User: I have a minibinder for a heme-binding protein from Actinomycetes, possibly one domain of it.

Target: MLTMAGLKRPDYLWISILIDVAKAEARDLGVALSFAVVDADAHLLYFERQPEAPLFSCALSQDKAFTAARTGRSTADWSDLLEDCLVLPGDATTVERFLPLPGGEPIALSGRTMGALGVAGGTSRQDAAVALSAVSSLKVLDDGA

Starting design: MKKKDKKEVKKLYKKAKKKIKKLVKKYKDPKTPKYIKLKILKEIDDIVDEVFDVDKEKSILLQKFLDKLLNQ

Predicted complex (target, then binder):
């Protein structure tokens, strides 16, 4: 995490690490993506659309992050539940921006809820892999500290 | 890639575009319930994944086509 010299800003090192890993994974997959990070209350902390990422990925990445933060559950898990269920779960009806598509991952470090990452713009498997890799890498670094 | 395989990929891609066009039309219909719209998005994801498994470049083109439809 880098800060501007002479500027007093909150330290968002965990966001910088998260996004660096996500971008490295997107680069390895050869795909352009949008990334959204929200805090534990689902307020937006970071958003980036990479060049060439589809325009629809802007809203989807944010909705995935919001859904993961508000439900505490990976949106890949929600996607599996939606496929298996005939009726939308009650939790889903209380989440206004509910989006059960893979690519949203909640973030908890040392038992503390930090927020969530949302990734959109690739295939559903690419979105999920990038989000999971980034959150998992952050957890590994936190555990080794 | 053999000419036969290339022809089959083109056929799959054309079929995928047709399916996505129908799904987006239903997705945009104001009478479509929210839970059906979510299932439509999931089905579109599955179609994109299926095309990707056969031809990565066609999957990218399909996503651009989807983007165009959603922004009309």
């Amino acid at each position: 995490m880098l800060t501007m010299a002479g500027l007093k800003r909150p330290d968002y090192l965990w966001i910088s690490i998260l996004i660096d890993v996500a971008k490295a994974e997107a680069r390895d997959l050869g795909v352009a993506l949008s990334f959204a990070v929200v805090d534990a209350d689902a307020h937006l902390l970071y958003f980036e659309r990479q060049p060439e990422a589809p325009l629809f990925s802007c809203a989807l990445s944010q909705d995935k992050a919001f859904t993961a933060a508000r439900t505490g559950r990976s949106t890949a898990d929600w996607s599996d539940l939606l496929e298996d269920c005939l009726v939308l779960p009650g939790d889903a009806t209380t989440v206004e921006r509910f989006l059960p598509l893979p690519g949203g991952e909640p973030i908890a470090l040392s038992g503390r809820t930090m927020g969530a990452l949302g990734v959109a713009g690739g295939t559903s498997r690419q979105d999920a892999a990038v989000a999971l890799s980034a959150v998992s890498s952050l957890k590994v670094l936190d555990d080794g500290a | 890639m053999k000419k036969k395989d290339k022809k089959e990929v083109k056929k799959l891609y054309k079929k995928a575009k047709k399916k996505i066009k129908k799904l987006v039309k239903k997705y945009k219909d104001p009478k479509t319930p929210k839970y059906i719209k979510l299932k439509i998005l999931k089905e579109i994801d599955d179609i994109v994944d299926e095309v990707f498994d056969v031809d990565k470049e066609k999957s990218i083109l399909l996503q651009k086509f989807l983007d165009k439809l959603l922004n009309q």

How does it sit?

Reply: Binder helix 2 runs from the target's L82, E83 and loop residues E96 to L101 over to T123, S124 and R125. Helix 3 rests against the target's P54, L55, F56, G121 and G122. All structures and binding effects here come from prediction, not from laboratory testing.

User: Each round makes swaps in the binder's parent sequence, the best so far. What about D49G+L66G? D49 hydrogen-bonds to the target's S124 and R125, and L66 packs on target F56.

Reply: The predicted effect is strongly negative, with no reliable pose. Glycine removes both side chains and tends to loosen helices, so either swap could be responsible.

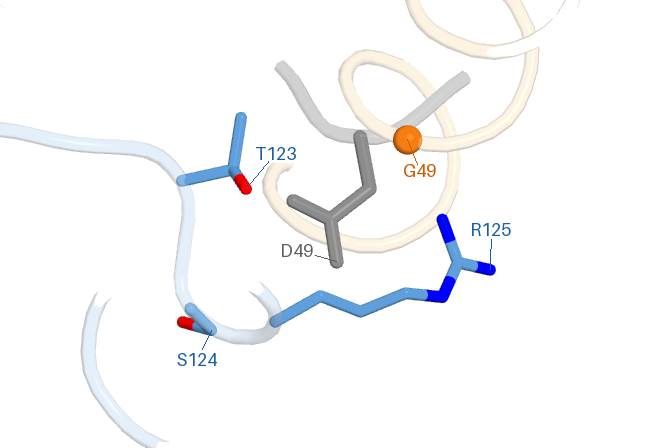
D49G beside target T123, S124 and R125, with the old side chain gray, the new orange and target residues blue. Only one of the repeated predictions is pictured each time, with dashes for its possible hydrogen bonds; a bond that most other predictions lack is treated as absent in the text.

User: And K39Y+D53V+L70E? K39 lies against target L82, D53 forms a salt bridge with target R125, and L70 packs on target F56.

Reply: It ranks far worse, and the binder cannot be placed confidently. Valine cannot form the salt bridge, and glutamate probably suits an aromatic neighbor poorly.

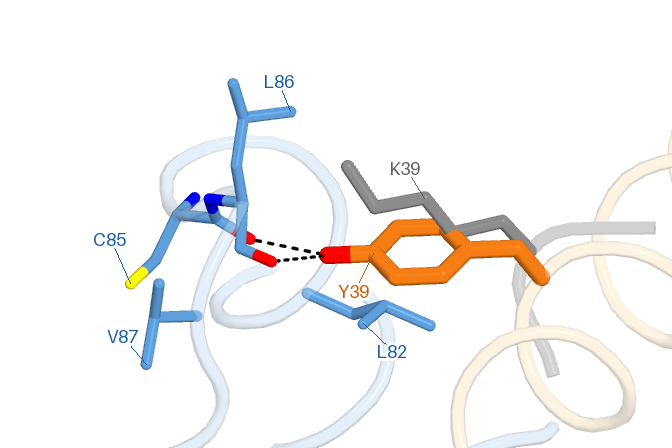
K39Y near target L82, C85, L86 and V87.

User: D49Y+F52Y changes the aspartate at target S124 and R125, plus the ring against target T123 and Q126.

Reply: This is predicted to weaken binding greatly, leaving no dependable pose. Tyrosine at 49 may crowd the site and lacks a charge to complement the arginine, though F52Y could contribute.

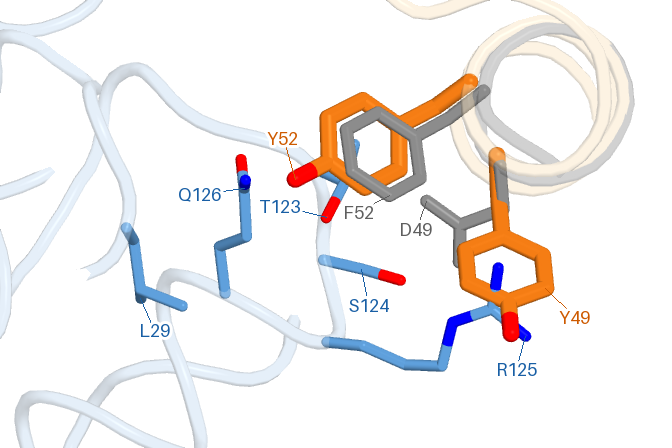
D49Y+F52Y laid onto the parent's pose, near target T123 to Q126.

User: What about K34Y+D45A+D49P? K34 hydrogen-bonds to the backbone of target E96, D45 rests on target S124, and D49 bonds to that serine.

Reply: The variant ranks far worse, with its placement uncertain. All the swaps remove charged groups, and proline probably distorts helix 2 as well.

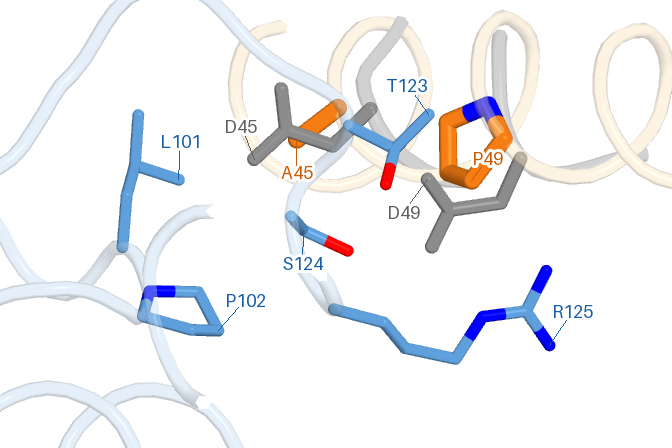
D49P and D45A laid onto the parent's pose, near target L101, S124 and R125.

User: Next is D53A+D67V. D53 pairs with target R125. D67 nestles against target P54, L55 and F56, hydrogen-bonding to the backbone of the latter two.

Reply: The predicted effect is heavily negative, and no trustworthy pose emerges. Neither new side chain can accept hydrogen bonds, so both helices probably lose a polar anchor.

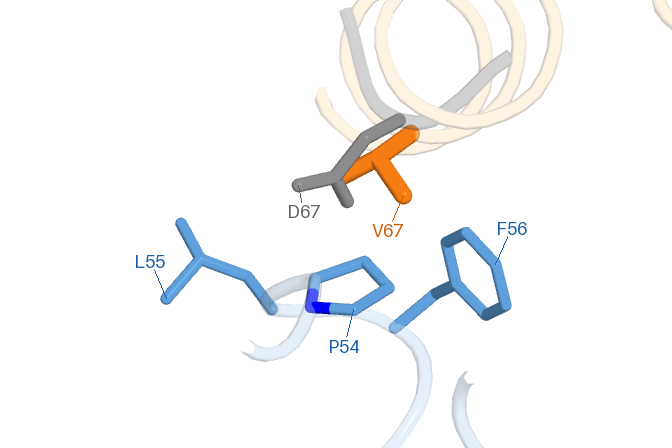
D67V laid onto the parent's pose, beside target P54, L55 and F56.

User: D45K+D67Y replaces the aspartates at target S124 and at the target's L55 and F56 backbone. How does it fare?

Reply: It ranks far worse, and the binder sits differently. K45 meets target P102, while Y67 packs on the target's D63, R97 and L99. The ring may not fit where the small carboxylate sat.

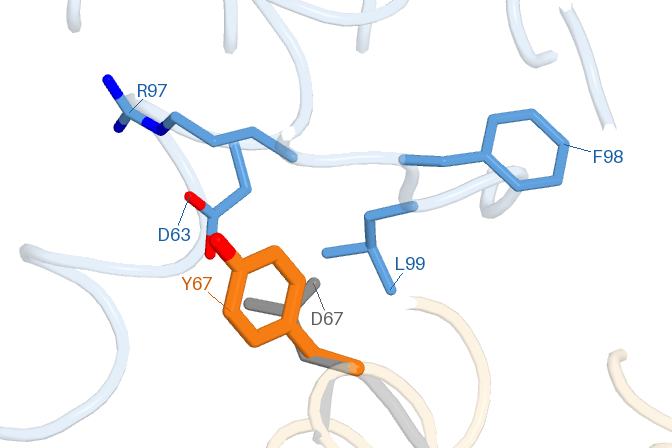
D67Y near target D63, R97, F98 and L99, with the old binder laid onto the new pose.

User: And V48T+F52T+D67Y? V48 grazes target T123, F52 covers target T123 and Q126, and D67 holds the target's L55 and F56 backbone.

Reply: Binding is predicted to weaken sharply, with no credible pose. The threonines offer less nonpolar surface, and tyrosine probably cannot reproduce the aspartate's bonds.

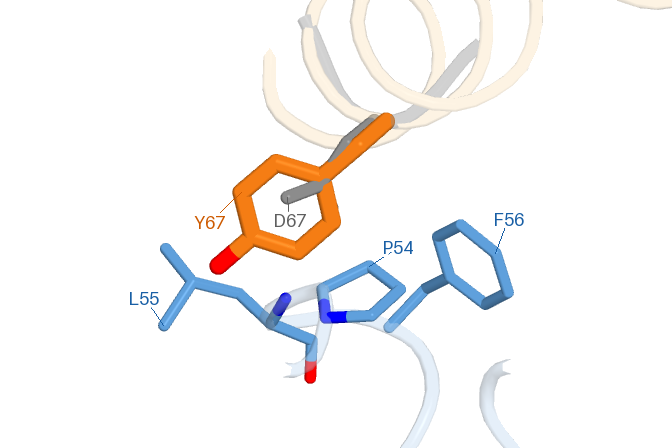
D67Y laid onto the parent's pose, beside target P54, L55 and F56.

User: What about Y35L+D46N, in helix 2? Y35 only brushes target L88, and D46 has no consistent contact.

Reply: The predicted effect is positive, and this becomes the parent sequence. L35 packs on target L88, N46 grazes target E83, and binder K42 gains a hydrogen bond to target S79. Leucine may fit the nonpolar patch better, and asparagine may ease repulsion from E83, but their contributions cannot be separated.

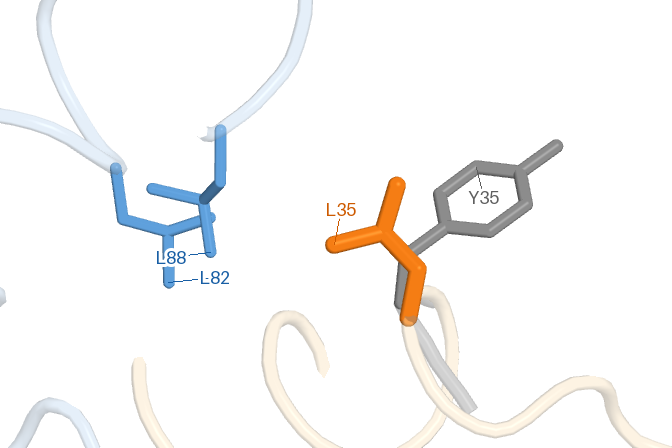
Y35L beside target L82 and L88.

User: Now L41A+D49A+L66R. L41 packs on target L101 and L66 on target F56. D49 bonds to target S124 and now forms a salt bridge with R125.

Reply: It ranks far worse, without a convincing pose. The alanines probably give up packing and polar bonds, while arginine brings charge to a hydrophobic contact.

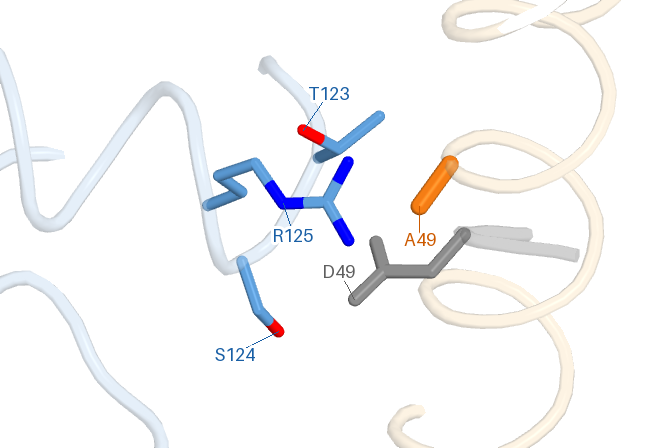
D49A beside target T123, S124 and R125.

User: How about D67L+N71W? D67 bonds to the target's L55 and F56 backbone, and N71 leans on L55.

Reply: The predicted effect is strongly negative, and the placement is unreliable. Although those target side chains are nonpolar, their backbone probably needs an acceptor, which leucine lacks. Tryptophan may add crowding.

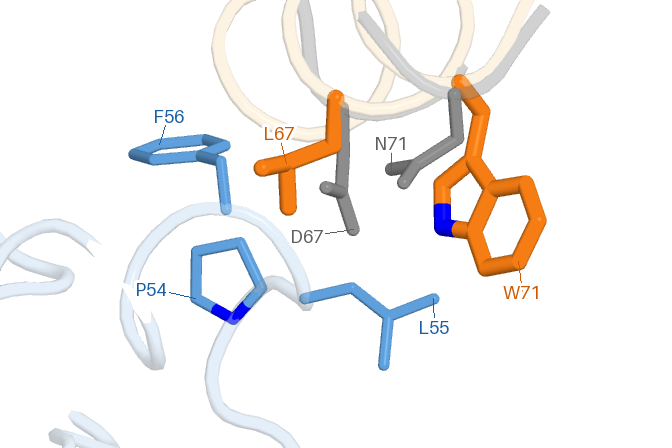
D67L+N71W laid onto the parent's pose, beside target P54, L55 and F56.

User: L41E+D53S alters the leucine against target L101 and the aspartate paired with target R125.

Reply: That is predicted to weaken binding greatly, and no pose is well supported. Glutamate is probably costly beside a leucine, and serine cannot balance the arginine's charge.

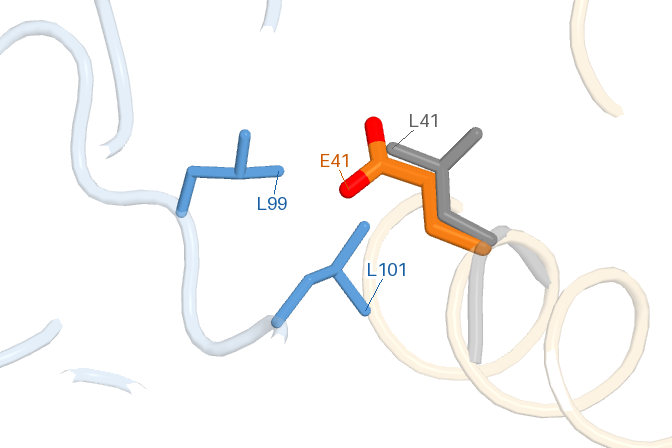
L41E laid onto the parent's pose, near target L99 and L101.

User: And L38W+D49V? L38 packs on target F98 and P100, while D49 engages target S124 and R125.

Reply: It ranks worse. W38 keeps P100 but loses F98, and V49 packs on target T123 in place of the aspartate's polar bonds. Binder D45 now hydrogen-bonds to target S124, which may partly compensate and limit the damage.

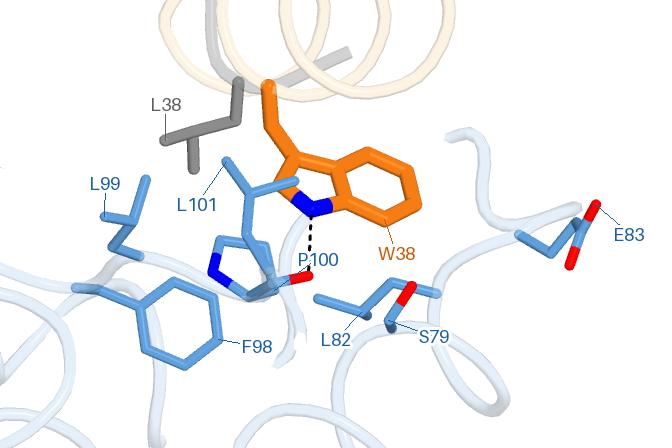
L38W among target L82, F98, P100 and L101.

User: What of L38H+D49S+F52Y? L38 touches target F98 and P100, D49 target S124 and R125, and F52 target T123.

Reply: The predicted effect is severely negative, with no settled pose. Serine gives up the salt bridge, and the other swaps add polarity to packing contacts. Any of them could matter.

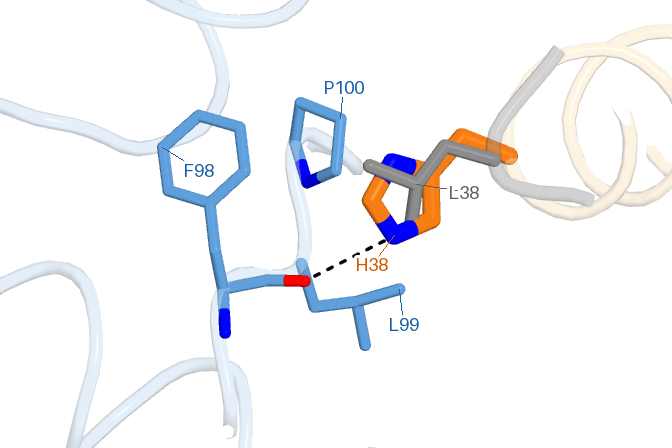
L38H beside target F98, L99 and P100.

User: Next comes L35F+L66I. L35 rests on target L88, and L66 on target F56.

Reply: The predicted effect is about neutral, so the parent sequence stays. F35 spreads over target L82, L86 and L88, and I66 keeps F56. Binder K39 gains a hydrogen bond to the L82 backbone, while binder N71 loses target L55. Both positions seem to tolerate these nonpolar substitutes, or their effects cancel.

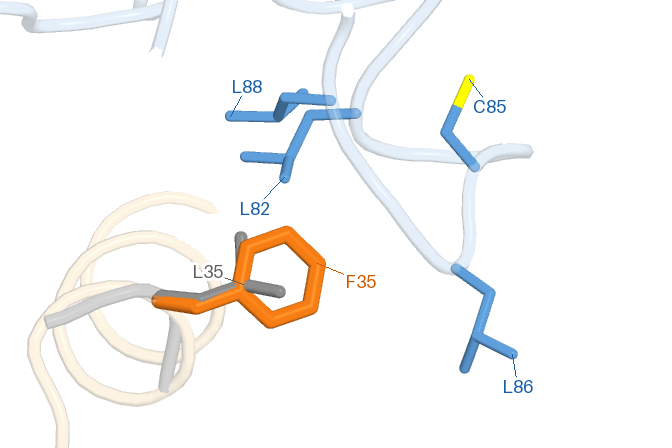
L35F near target L82, C85, L86 and L88.

User: And K42R+D49A+F52M? K42 hydrogen-bonds to target S79 and pairs with E83. D49 holds target S124 and R125, and F52 lies on target T123.

Reply: It ranks far worse, and the pose is unresolved. Arginine keeps the charge and methionine stays nonpolar, so losing the aspartate is a plausible cause, though not an isolated one.

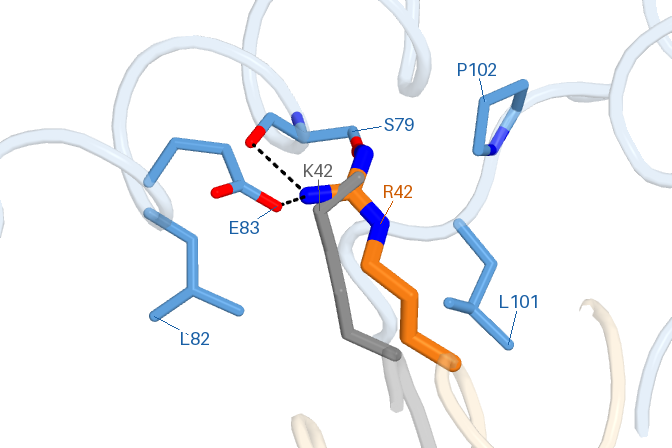
K42R near target S79, E83 and L101.

User: What about E50D+Q63L? E50 makes no lasting contact, and binder Q63 hydrogen-bonds to the backbone of target G121 and G122.

Reply: The pair is predicted to strengthen binding and is carried forward. L63 packs on G122, while D50 stays clear of the target. Glycine leaves an exposed surface that leucine may cover well, although E50D could help indirectly.

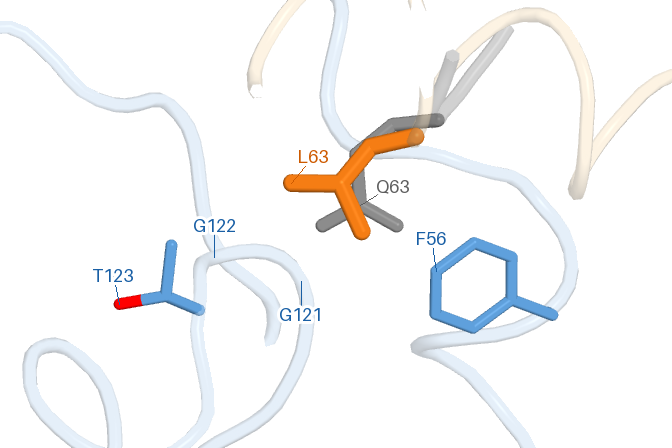
Q63L beside target F56, G121, G122 and T123.

User: Then D45S+K56N+N71Q. D45 rests on target S124, binder K56 hydrogen-bonds to the backbone of target L29, and N71 touches target L55.

Reply: It ranks better and becomes the parent sequence. S45 hydrogen-bonds to S124, while binder D49 loses its bond to that serine's side chain but keeps the backbone one. N56 just reaches target Q126, and Q71 still packs on L55. A small neutral partner may suit S124, but the credit belongs to the combination.

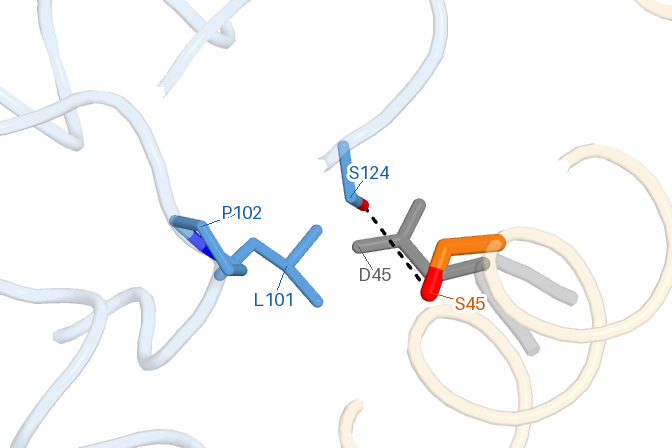
D45S near target L101, P102 and S124.

User: How does D5T+V48T do? D5, in helix 1, has no regular contact, and V48 now packs on target T123.

Reply: The predicted effect is negative. T5 stays away from the target, and T48 only skims T123. Binder K42 loses its salt bridge to target E83, although binder D49 gains a bond to the target's R125 backbone and binder F52 reaches target Q126. Trading a methyl for a hydroxyl may loosen the packing, but that doesn't explain the lost bridge.

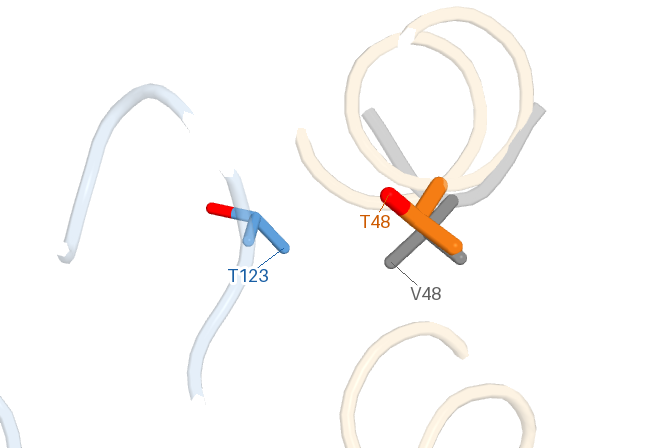
V48T beside target T123.

User: And V48R+F52M? Both old residues pack on target T123.

Reply: Binding is predicted to weaken greatly. R48 hydrogen-bonds to the backbone of target G122, and M52 still touches T123. Binder L63 moves from G122 to target P54 and F56, and binder K34 gains a bond to the target's T93 backbone. The long arginine may displace L63, though methionine could share the blame.

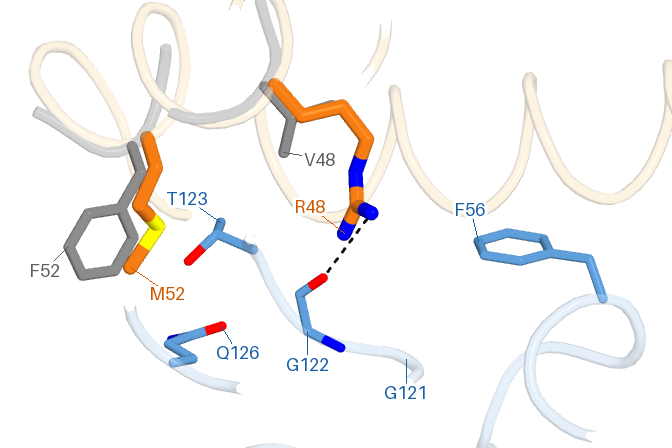
V48R+F52M near target F56, G122, T123 and Q126.

User: Which design is best overall?

Reply: The one carrying Y35L+D45S+D46N+E50D+K56N+Q63L+N71Q. It ranks far better than the start, and its predicted interface is confident.

Final design: MKKKDKKEVKKLYKKAKKKIKKLVKKYKDPKTPKLIKLKILKEISNIVDDVFDVDNEKSILLLKFLDKLLQQ

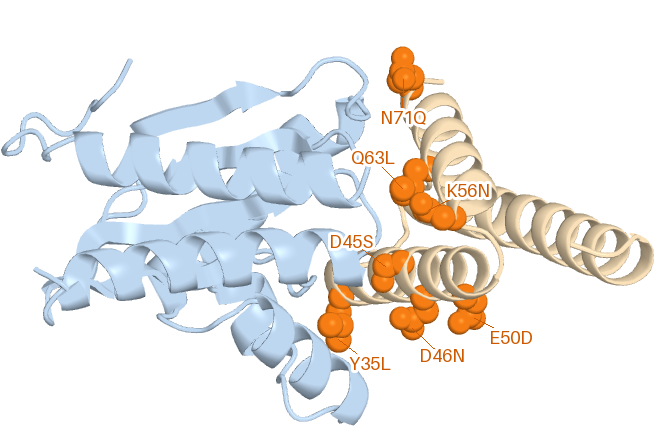
The whole final complex, with the target pale blue, the binder pale orange and changed side chains as orange spheres.

User: What does this target want from a binder?

Reply: The predictions favor aspartates at binder 49 and 53, facing target R125, and at 67, accepting hydrogen bonds from the target's L55 and F56 backbone. Every variant replacing one ranks worse, though always alongside other swaps. The best design also keeps K42 at target S79 and E83, and K34 at the target's V95 and E96 backbone, with a small polar S45 at target S124.

Around these, they favor nonpolar packing: binder L38 on target F98 and P100, L41 on target L101, V48 and F52 on target T123, L63 on target G122, and L66 and L70 on target F56. Leucine or phenylalanine seems acceptable at binder 35, and isoleucine at 66.

They disfavor variants that put charge or polarity into these packing positions, replace the anchoring aspartates with bulky or nonpolar side chains, or place glycine or proline within the contacting helices.